# Changing a minibinder against a flavin reductase-like protein, one residue at a time

The target is a flavin reductase-like domain-containing protein from the FCB group.

Target sequence: MKRPWNRTNTNIYSLLTVNNESDFNMNICNYVSVVNMKPRMYAISIDYKTKTYKNLMDCGLNIVLQALSIKNIDQVRVLGKKSGHIYDKAKYLLENNLITTWKNHNVLKDTSFYIELKKVSKIYDMNDHALFLFKIKSFKNLNNRFLTLNHLIEKKIIL

Starting binder sequence: SLQYVLDILKDLRKMFKYLIRKIRQEASGGSGSGAADDDDEQESDDDTPAEIIARILNLFRMLRAAIARYIEELRRANQ

Co-folded model of the target and the binder:
């Protein structure tokens, strides 16, 4: 029997971030939770080694939480397994026509929803991740075909 | 790629309308919550005019990059 934290089915997210030159990056993140009702707030745990972490520390603009859909399953390999420090994820996404716009943000086509976030702060430094707190600015629901952890296991993207 | 350029232009148009609305609201002392209010969408109306201008400037950067990419695609297709 798997350990408790690997037994629950969860949604798969991507966090859009930008550097100070407005170059965007997207990762895969799963340590995402709603943590307050009024105002609606999210807590997201971000790996120190990611370009996402660097972007969040350097720039508080253009932060979008994207709930992936089944149609995004092919992008998970690139966004989750390649480092944004080494691999130009924005180029990959743009060249493959996987990007559209929402408000002033580059976002993935065919996701389940977008949430525009405002960074409140980095609230706690842990060993391999830091915890960030965000307020919701806006959102848009697109569909209910959520990509989940079980889908990734079924497609052997993760073990 | 041309559709991506067109999408940015549409967003610029929307953002200029948003800027004008916010300038009028602040001039009249109103604090209108003009966000879309259906269950499937909420748009924030929290931005100041300065913040909206920053969004517009970002869209112009995106547009410049998108046009450059599209021109390069056309040059490659003509080879």
């Amino acid at each position: 029997m798997k350990r408790p934290w690997n037994r629950t089915n969860t949604n798969i997210y991507s966090l859009l971030t930008v550097n100070n030159e407005s170059d965007f990056n997207m990762n895969i993140c799963n340590y995402v939770s709603v943590v307050n009702m009024k105002p609606r707030m999210y807590a997201i745990s971000i790996d120190y080694k990611t370009k996402t972490y660097k972007n969040l520390m350097d720039c508080g603009l253009n932060i979008v939480l994207q709930a992936l859909s089944i149609k995004n399953i092919d992008q998970v390999r690139v966004l989750g397994k390649k480092s944004g420090h080494i691999y130009d994820k924005a180029k990959y996404l743009l060249e493959n026509n996987l990007i559209t716009t929402w408000k002033n943000h580059n976002v993935l086509k065919d996701t389940s929803f977008y949430i525009e976030l405002k960074k409140v702060s980095k609230i706690y430094d842990m060993n391999d991740h830091a915890l960030f707190l965000f307020k919701i600015k806006s959102f848009k629901n697109l569909n209910n075909r959520f990509l989940t952890l079980n889908h990734l296991i079924e497609k052997k993207i993760i073990l | 790629s041309l559709q991506y350029v067109l999408d940015i232009l549409k967003d610029l148009r929307k953002m200029f309308k948003y800027l004008i609305r916010k300038i009028r609201q602040e001039a009249s002392g109103g604090s209108g919550s003009g966000a879309a209010d259906d269950d499937d969408e909420q748009e924030s109306d929290d931005d100041t005019p300065a913040e909206i201008i920053a969004r517009i400037l970002n869209l112009f950067r995106m547009l410049r990059a998108a046009i450059a990419r599209y021109i390069e695609e056309l040059r490659r297709a003509n080879q």

Every structure and binding outcome here is predicted by computation, not measured.

## 1. D11P

Binder D11, in helix 1, hydrogen-bonds to target T101 and rests against K103. Is D11P likely to reinforce the interaction?

Prediction: No, it likely undermines it.

Proline touches target T101 but cannot hydrogen-bond to it, and binder D7 loses its bond to target T100. Proline may also distort the helix.

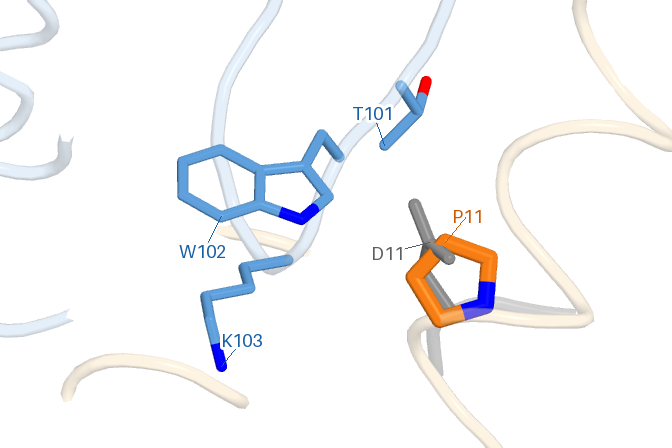
D11P beside target T101, W102 and K103, with the old side chain gray, the new one orange and target residues blue. Each close-up shows one of several predicted models, with close polar atoms joined by dashes; only those that persist from model to model count as bonds in the text.

## 2. M15K

Binder M15, in helix 1, only grazes target K103 and N104. What's the call on M15K: keep, cut or indifferent?

Prediction: Cut; binding worsens sharply.

The mutant cannot be placed reliably on the target. A new positive charge near target K103 may be unwelcome.

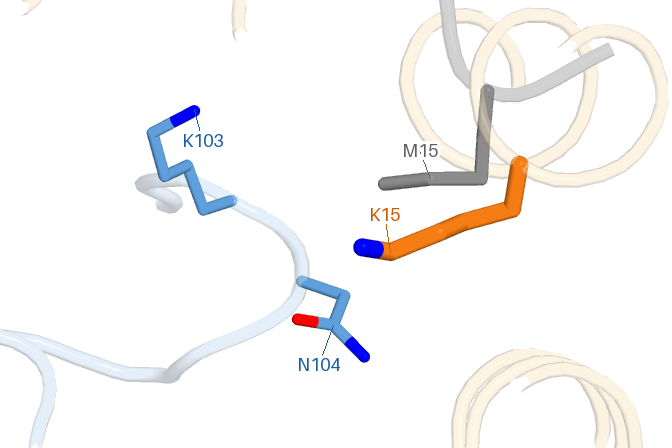
M15K near target K103 and N104.

## 3. M62F

Binder M62, in helix 2, lightly brushes target T101, N104, H105 and N106. True or false: with M62F, the binder no longer binds as well as the parent sequence, the best design so far?

Prediction: True, it binds far less well.

No convincing complex emerges. A rigid aromatic ring may not fit where flexible methionine does.

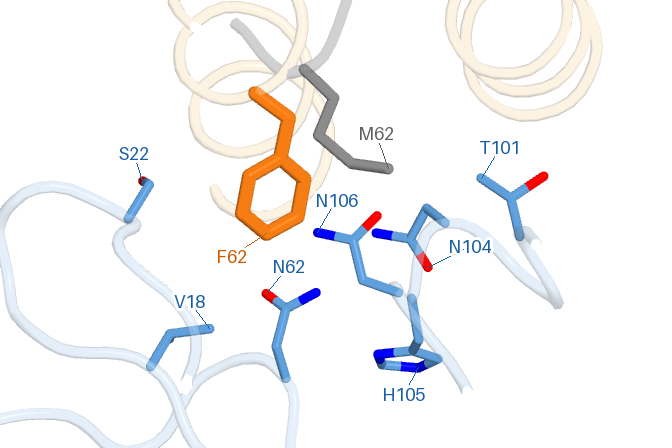
M62F among target residues including T101, N104, H105 and N106.

## 4. Y4Q

In helix 1, binder Y4 lies against target L94, I99 and T101 and hydrogen-bonds to N106. Does Y4Q do anything to binding at all?

Prediction: Yes, it weakens it greatly.

The binder's placement becomes uncertain. Glutamine can form hydrogen bonds, but it probably cannot cover this largely hydrophobic patch as a ring does.

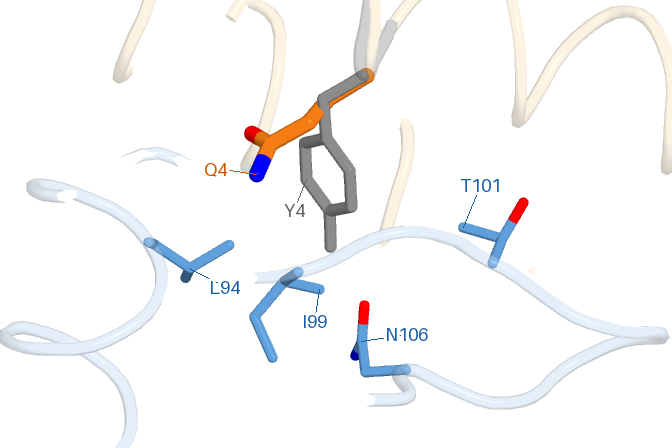
Y4Q, laid onto the earlier design's pose, with target L94, I99, T101 and N106.

## 5. N58S

Binder N58, in helix 2, hydrogen-bonds to target S22 and the backbone of N104. Would N58S leave it binding any differently from the parent sequence?

Prediction: Yes, much more weakly.

There is no dependable structure to inspect, but serine may be too short to reach these partners.

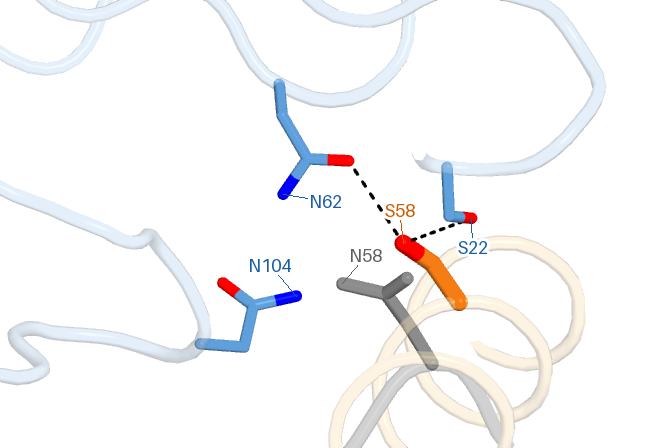
N58S with target S22, N62 and N104.

## 6. R55H

Binder R55, in helix 2, forms a salt bridge with target E116 and both touches and hydrogen-bonds to N104, close to the positively charged K103 and K137. Is R55H likely to reinforce the interaction?

Prediction: No, it likely undermines it severely.

The mutant finds no clear docking position. Histidine is shorter and mostly uncharged, so it probably cannot maintain the salt bridge.

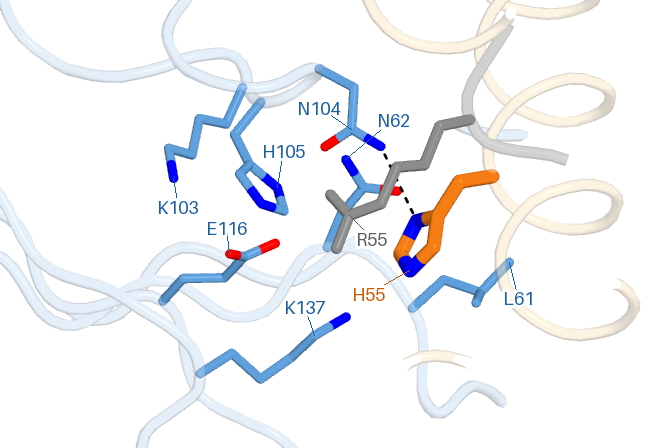
R55H among target residues including K103, N104, E116 and K137.

## 7. D47N

Binder D47, in the loop between the helices, forms a salt bridge with target K137. Is D47N a keep, a cut or a matter of indifference?

Prediction: Cut; binding gets much worse.

The modelled complex is unreliable. Asparagine is about the size of aspartate, which suggests that the charge matters in this parent sequence.

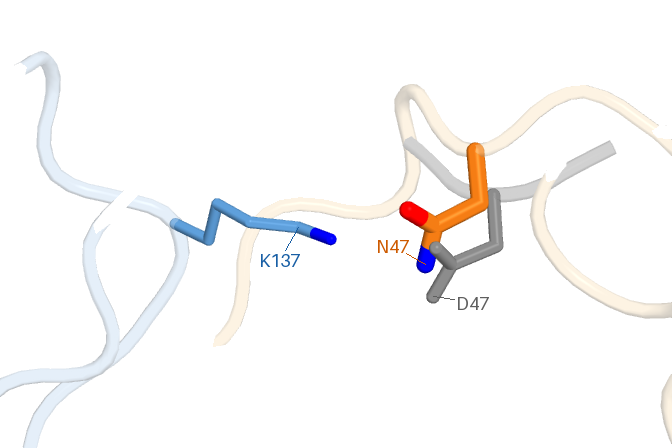
D47N beside target K137.

## 8. M15V

Back in helix 1, binder M15 has only glancing contact with target K103 and N104. True or false: with M15V, binding falls short of the parent sequence's?

Prediction: True, by a wide margin.

As with lysine, no trustworthy arrangement appears, so charge alone cannot explain both results. Methionine's long, nonpolar side chain may support the binder's fold; its sparse target contacts do not explain the sensitivity.

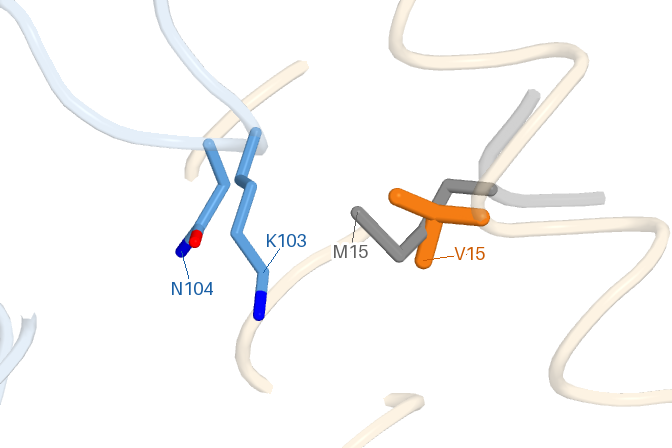
M15V near target K103 and N104.

## 9. Q42N

Binder loop residue Q42 leans on target F139, and their backbones share a hydrogen bond. Does Q42N do anything to binding?

Prediction: Yes, it strengthens it.

The binder shifts, and N42 makes the same kinds of contact with target N141, taking over the backbone bond from binder D40. Binder E41 gains a backbone bond to target N141, while binder E43 bonds to target W102 and touches K140. Helix 1 loses some packing, so the gain probably comes from the repositioned loop. Q42N joins the parent sequence.

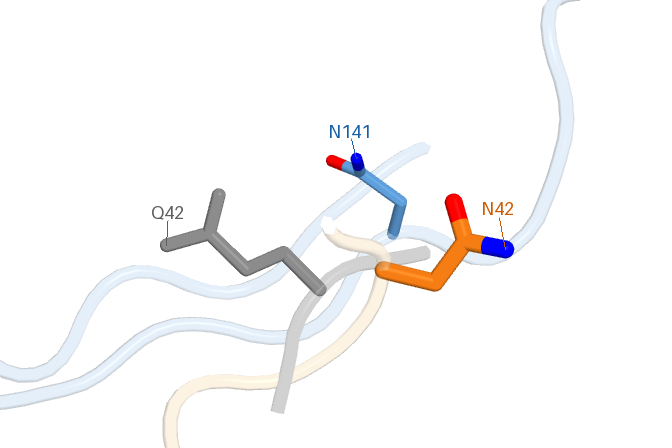
Q42N beside target N141, with the old binder laid onto the new pose.

## 10. K14V

Binder K14, in helix 1, sits near another positive charge, target K140. Would K14V make the binder bind any differently?

Prediction: Yes, far more weakly.

Removing an apparent repulsion leaves no credible complex, which the target contacts do not explain. Valine's poorer fit to helices is one possible cause.

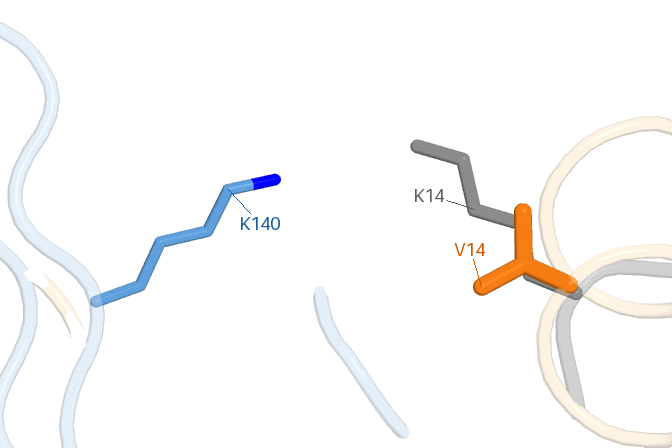
K14V, laid onto the earlier design's pose, near target K140.

## 11. S44Q

Binder loop residue S44 now touches target S138 and F139, and bonds to the F139 backbone through both its own backbone and its hydroxyl. Is S44Q likely to reinforce the interaction?

Prediction: No, it likely undermines it.

Glutamine keeps the backbone pairing but loses the side-chain bond, and binder E43 lets go of target W102 and K140. These losses appear to outweigh a restored salt bridge between binder D47 and target K137.

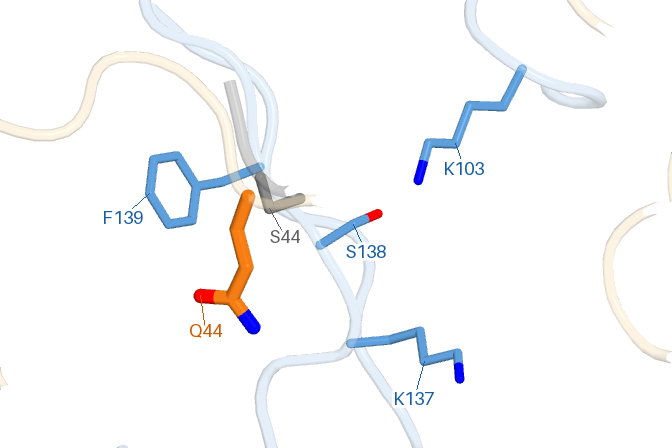
S44Q with target K103, K137, S138 and F139.

## 12. D11S

In helix 1, binder D11 now touches target T101 and hydrogen-bonds to both it and the W102 backbone. What's the call on D11S: keep, cut or indifferent?

Prediction: Keep; binding improves.

Serine retains the bond to target T101, and binder D7 adds one from its backbone. The pose shifts again: binder D40 replaces E41 and N42 at target N141, and binder N42 pairs with target F139. A small polar side chain may let the helix settle better while preserving the bond that proline loses. The parent sequence now carries D11S and Q42N.

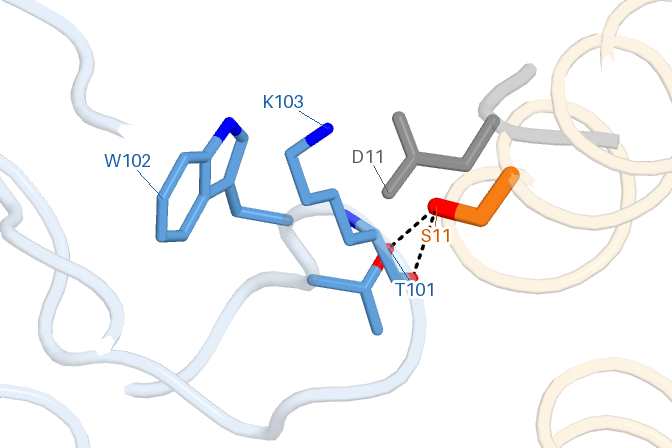
D11S beside target T101, W102 and K103.

## 13. R55T

Binder R55 still reaches from helix 2 to hydrogen-bond with target N104 and pair with the charge of E116. True or false: the R55T mutant no longer binds as well as the parent sequence?

Prediction: True, it binds much less well.

Threonine touches target N104 but makes neither the hydrogen bond nor the salt bridge, and binder M15 and N58 also lose contacts. Together with R55H, this points to a need for arginine's reach and charge.

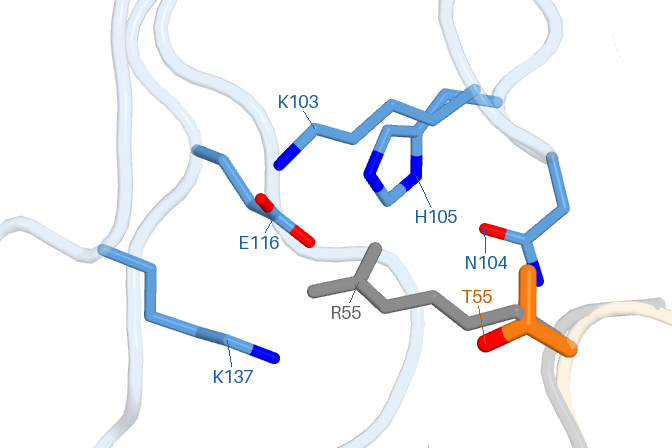
R55T with target K103, N104, H105, E116 and K137.

## 14. L59Y

Binder L59, in helix 2, nestles against target N104. Does L59Y affect binding at all?

Prediction: Yes, it weakens it drastically.

The mutant has no well-defined position on the target. Tyrosine may be too bulky for this spot.

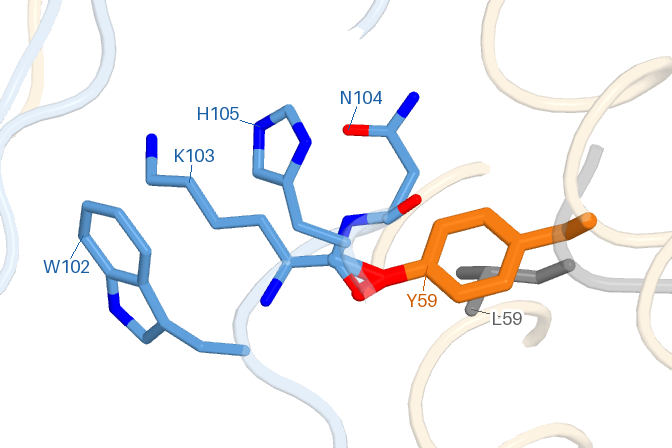
L59Y with target W102, K103, N104 and H105.

## 15. N42E

In the loop, binder N42 rests on target F139 and pairs with its backbone. Would N42E bind any differently from the parent sequence?

Prediction: No, essentially no differently.

Glutamate keeps both contacts, plausibly because backbone pairing asks little of the side chain. N42 stays.

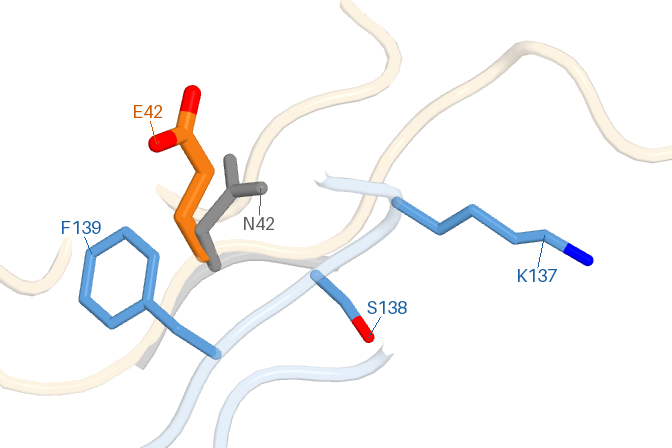
N42E alongside target K137, S138 and F139.

## 16. L59M

Binder L59 contacts the target at N104, from helix 2. Is L59M likely to reinforce the interaction?

Prediction: No, it likely undermines it.

Methionine touches both target K103 and N104, and binder S1 gains a bond to target N97, but binder N58 loses its bond to target N62. The penalty is milder than with tyrosine, yet compact leucine seems to fit better than either.

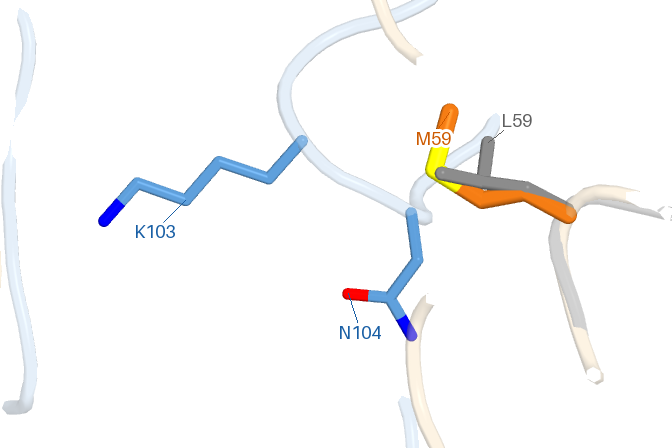
L59M against target K103 and N104.

## 17. S44G

Binder loop residue S44 now hydrogen-bonds to the backbone of target K137. Keep, cut or indifferent on S44G?

Prediction: Indifferent; binding is flat.

Glycine only skims target K103, K137 and S138, but the backbone of binder E43 gains a bond to target K103, which may compensate. Given the earlier glutamine result, small size may matter more than the hydroxyl. S44 stays.

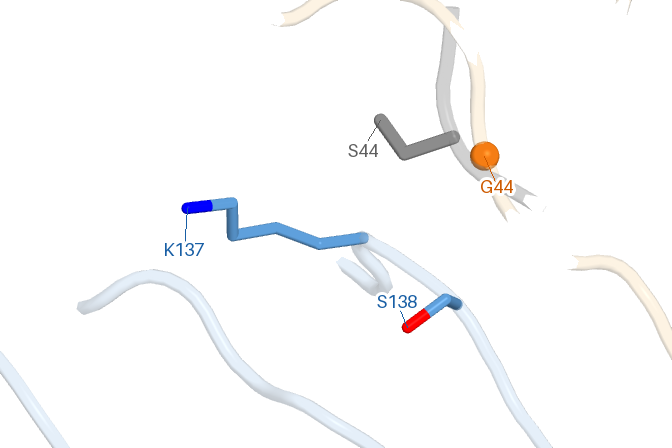
S44G near target K137 and S138.

## 18. N58R

In helix 2, binder N58 now hydrogen-bonds to target N62 and N104 and lies against the latter. True or false: with N58R, binding no longer matches the parent sequence's?

Prediction: False; it binds about as well.

Arginine bonds to the backbone of target N104. Unlike the serine tried earlier, it may be long enough to preserve that link. The change is not carried forward.

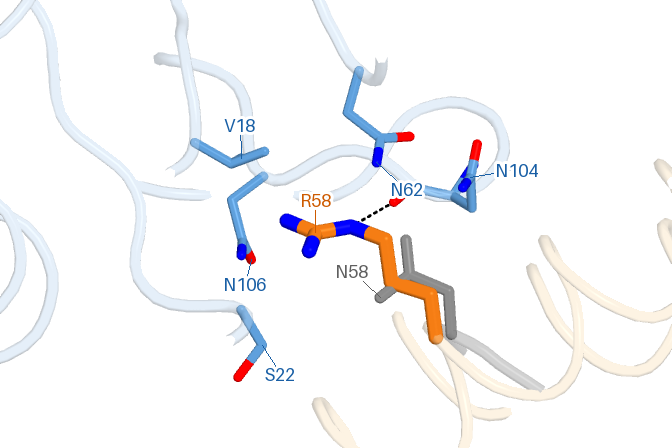
N58R with target V18, S22, N62, N104 and N106.

## 19. D40S

Binder loop residue D40 touches target N141 and pairs with its backbone. Would D40S leave the binder binding any differently?

Prediction: No, essentially the same.

Serine makes no lasting target contact, and binder E41 leaves target K140. However, binder N42 moves from target F139 to N141, so the loop appears to compensate by sliding. D40 stays.

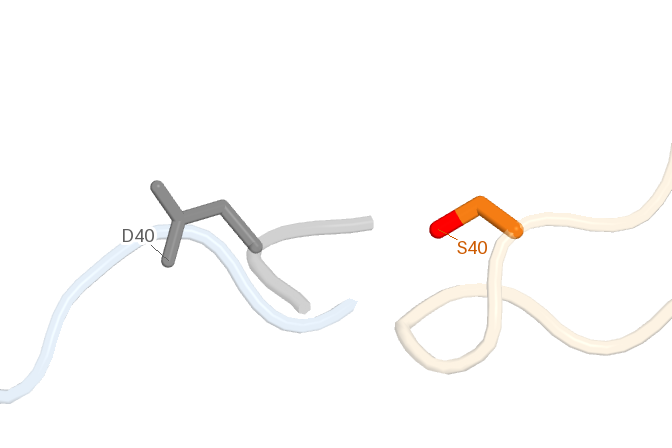
D40S, with the old binder laid onto the new pose and no target residue close enough to draw.

## What this target wants from a binder

The best design carries D11S and Q42N. It is predicted to bind far better than the start, with a confidently modelled interface.

Final sequence: SLQYVLDILKSLRKMFKYLIRKIRQEASGGSGSGAADDDDENESDDDTPAEIIARILNLFRMLRAAIARYIEELRRANQ

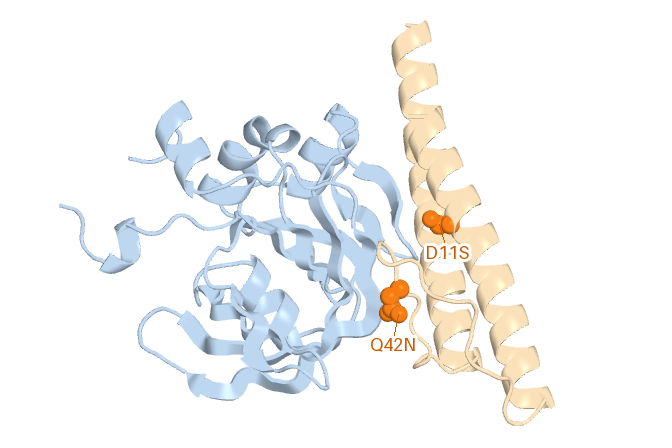
The final complex, with the target pale blue, the binder pale orange and the side chains changed by D11S and Q42N as orange spheres.

On binder helix 1, the predictions favor aromatic Y4 over target L94 and I99, and a small hydrogen-bonding residue at position 11 facing target T101. They also favor keeping binder K14 and M15, although their contacts do not show why.

On helix 2, they favor a cluster around target N104: long, positive R55, which also reaches target E116, a polar side chain with enough reach at 58, and the non-aromatic hydrophobics L59 and M62.

In the loop, they favor backbone pairing with the target strand from K137 to N141, and accept more than one alignment. Asparagine or glutamate suits binder position 42, serine or glycine suits 44, and aspartate or serine suits 40. Neutralizing binder D47 is costly in the starting design, though its salt bridge is absent from the final one.

The predictions argue against proline at binder position 11, glutamine at 4 or 44, shorter side chains at 55 or 58, and aromatic rings at 59 or 62.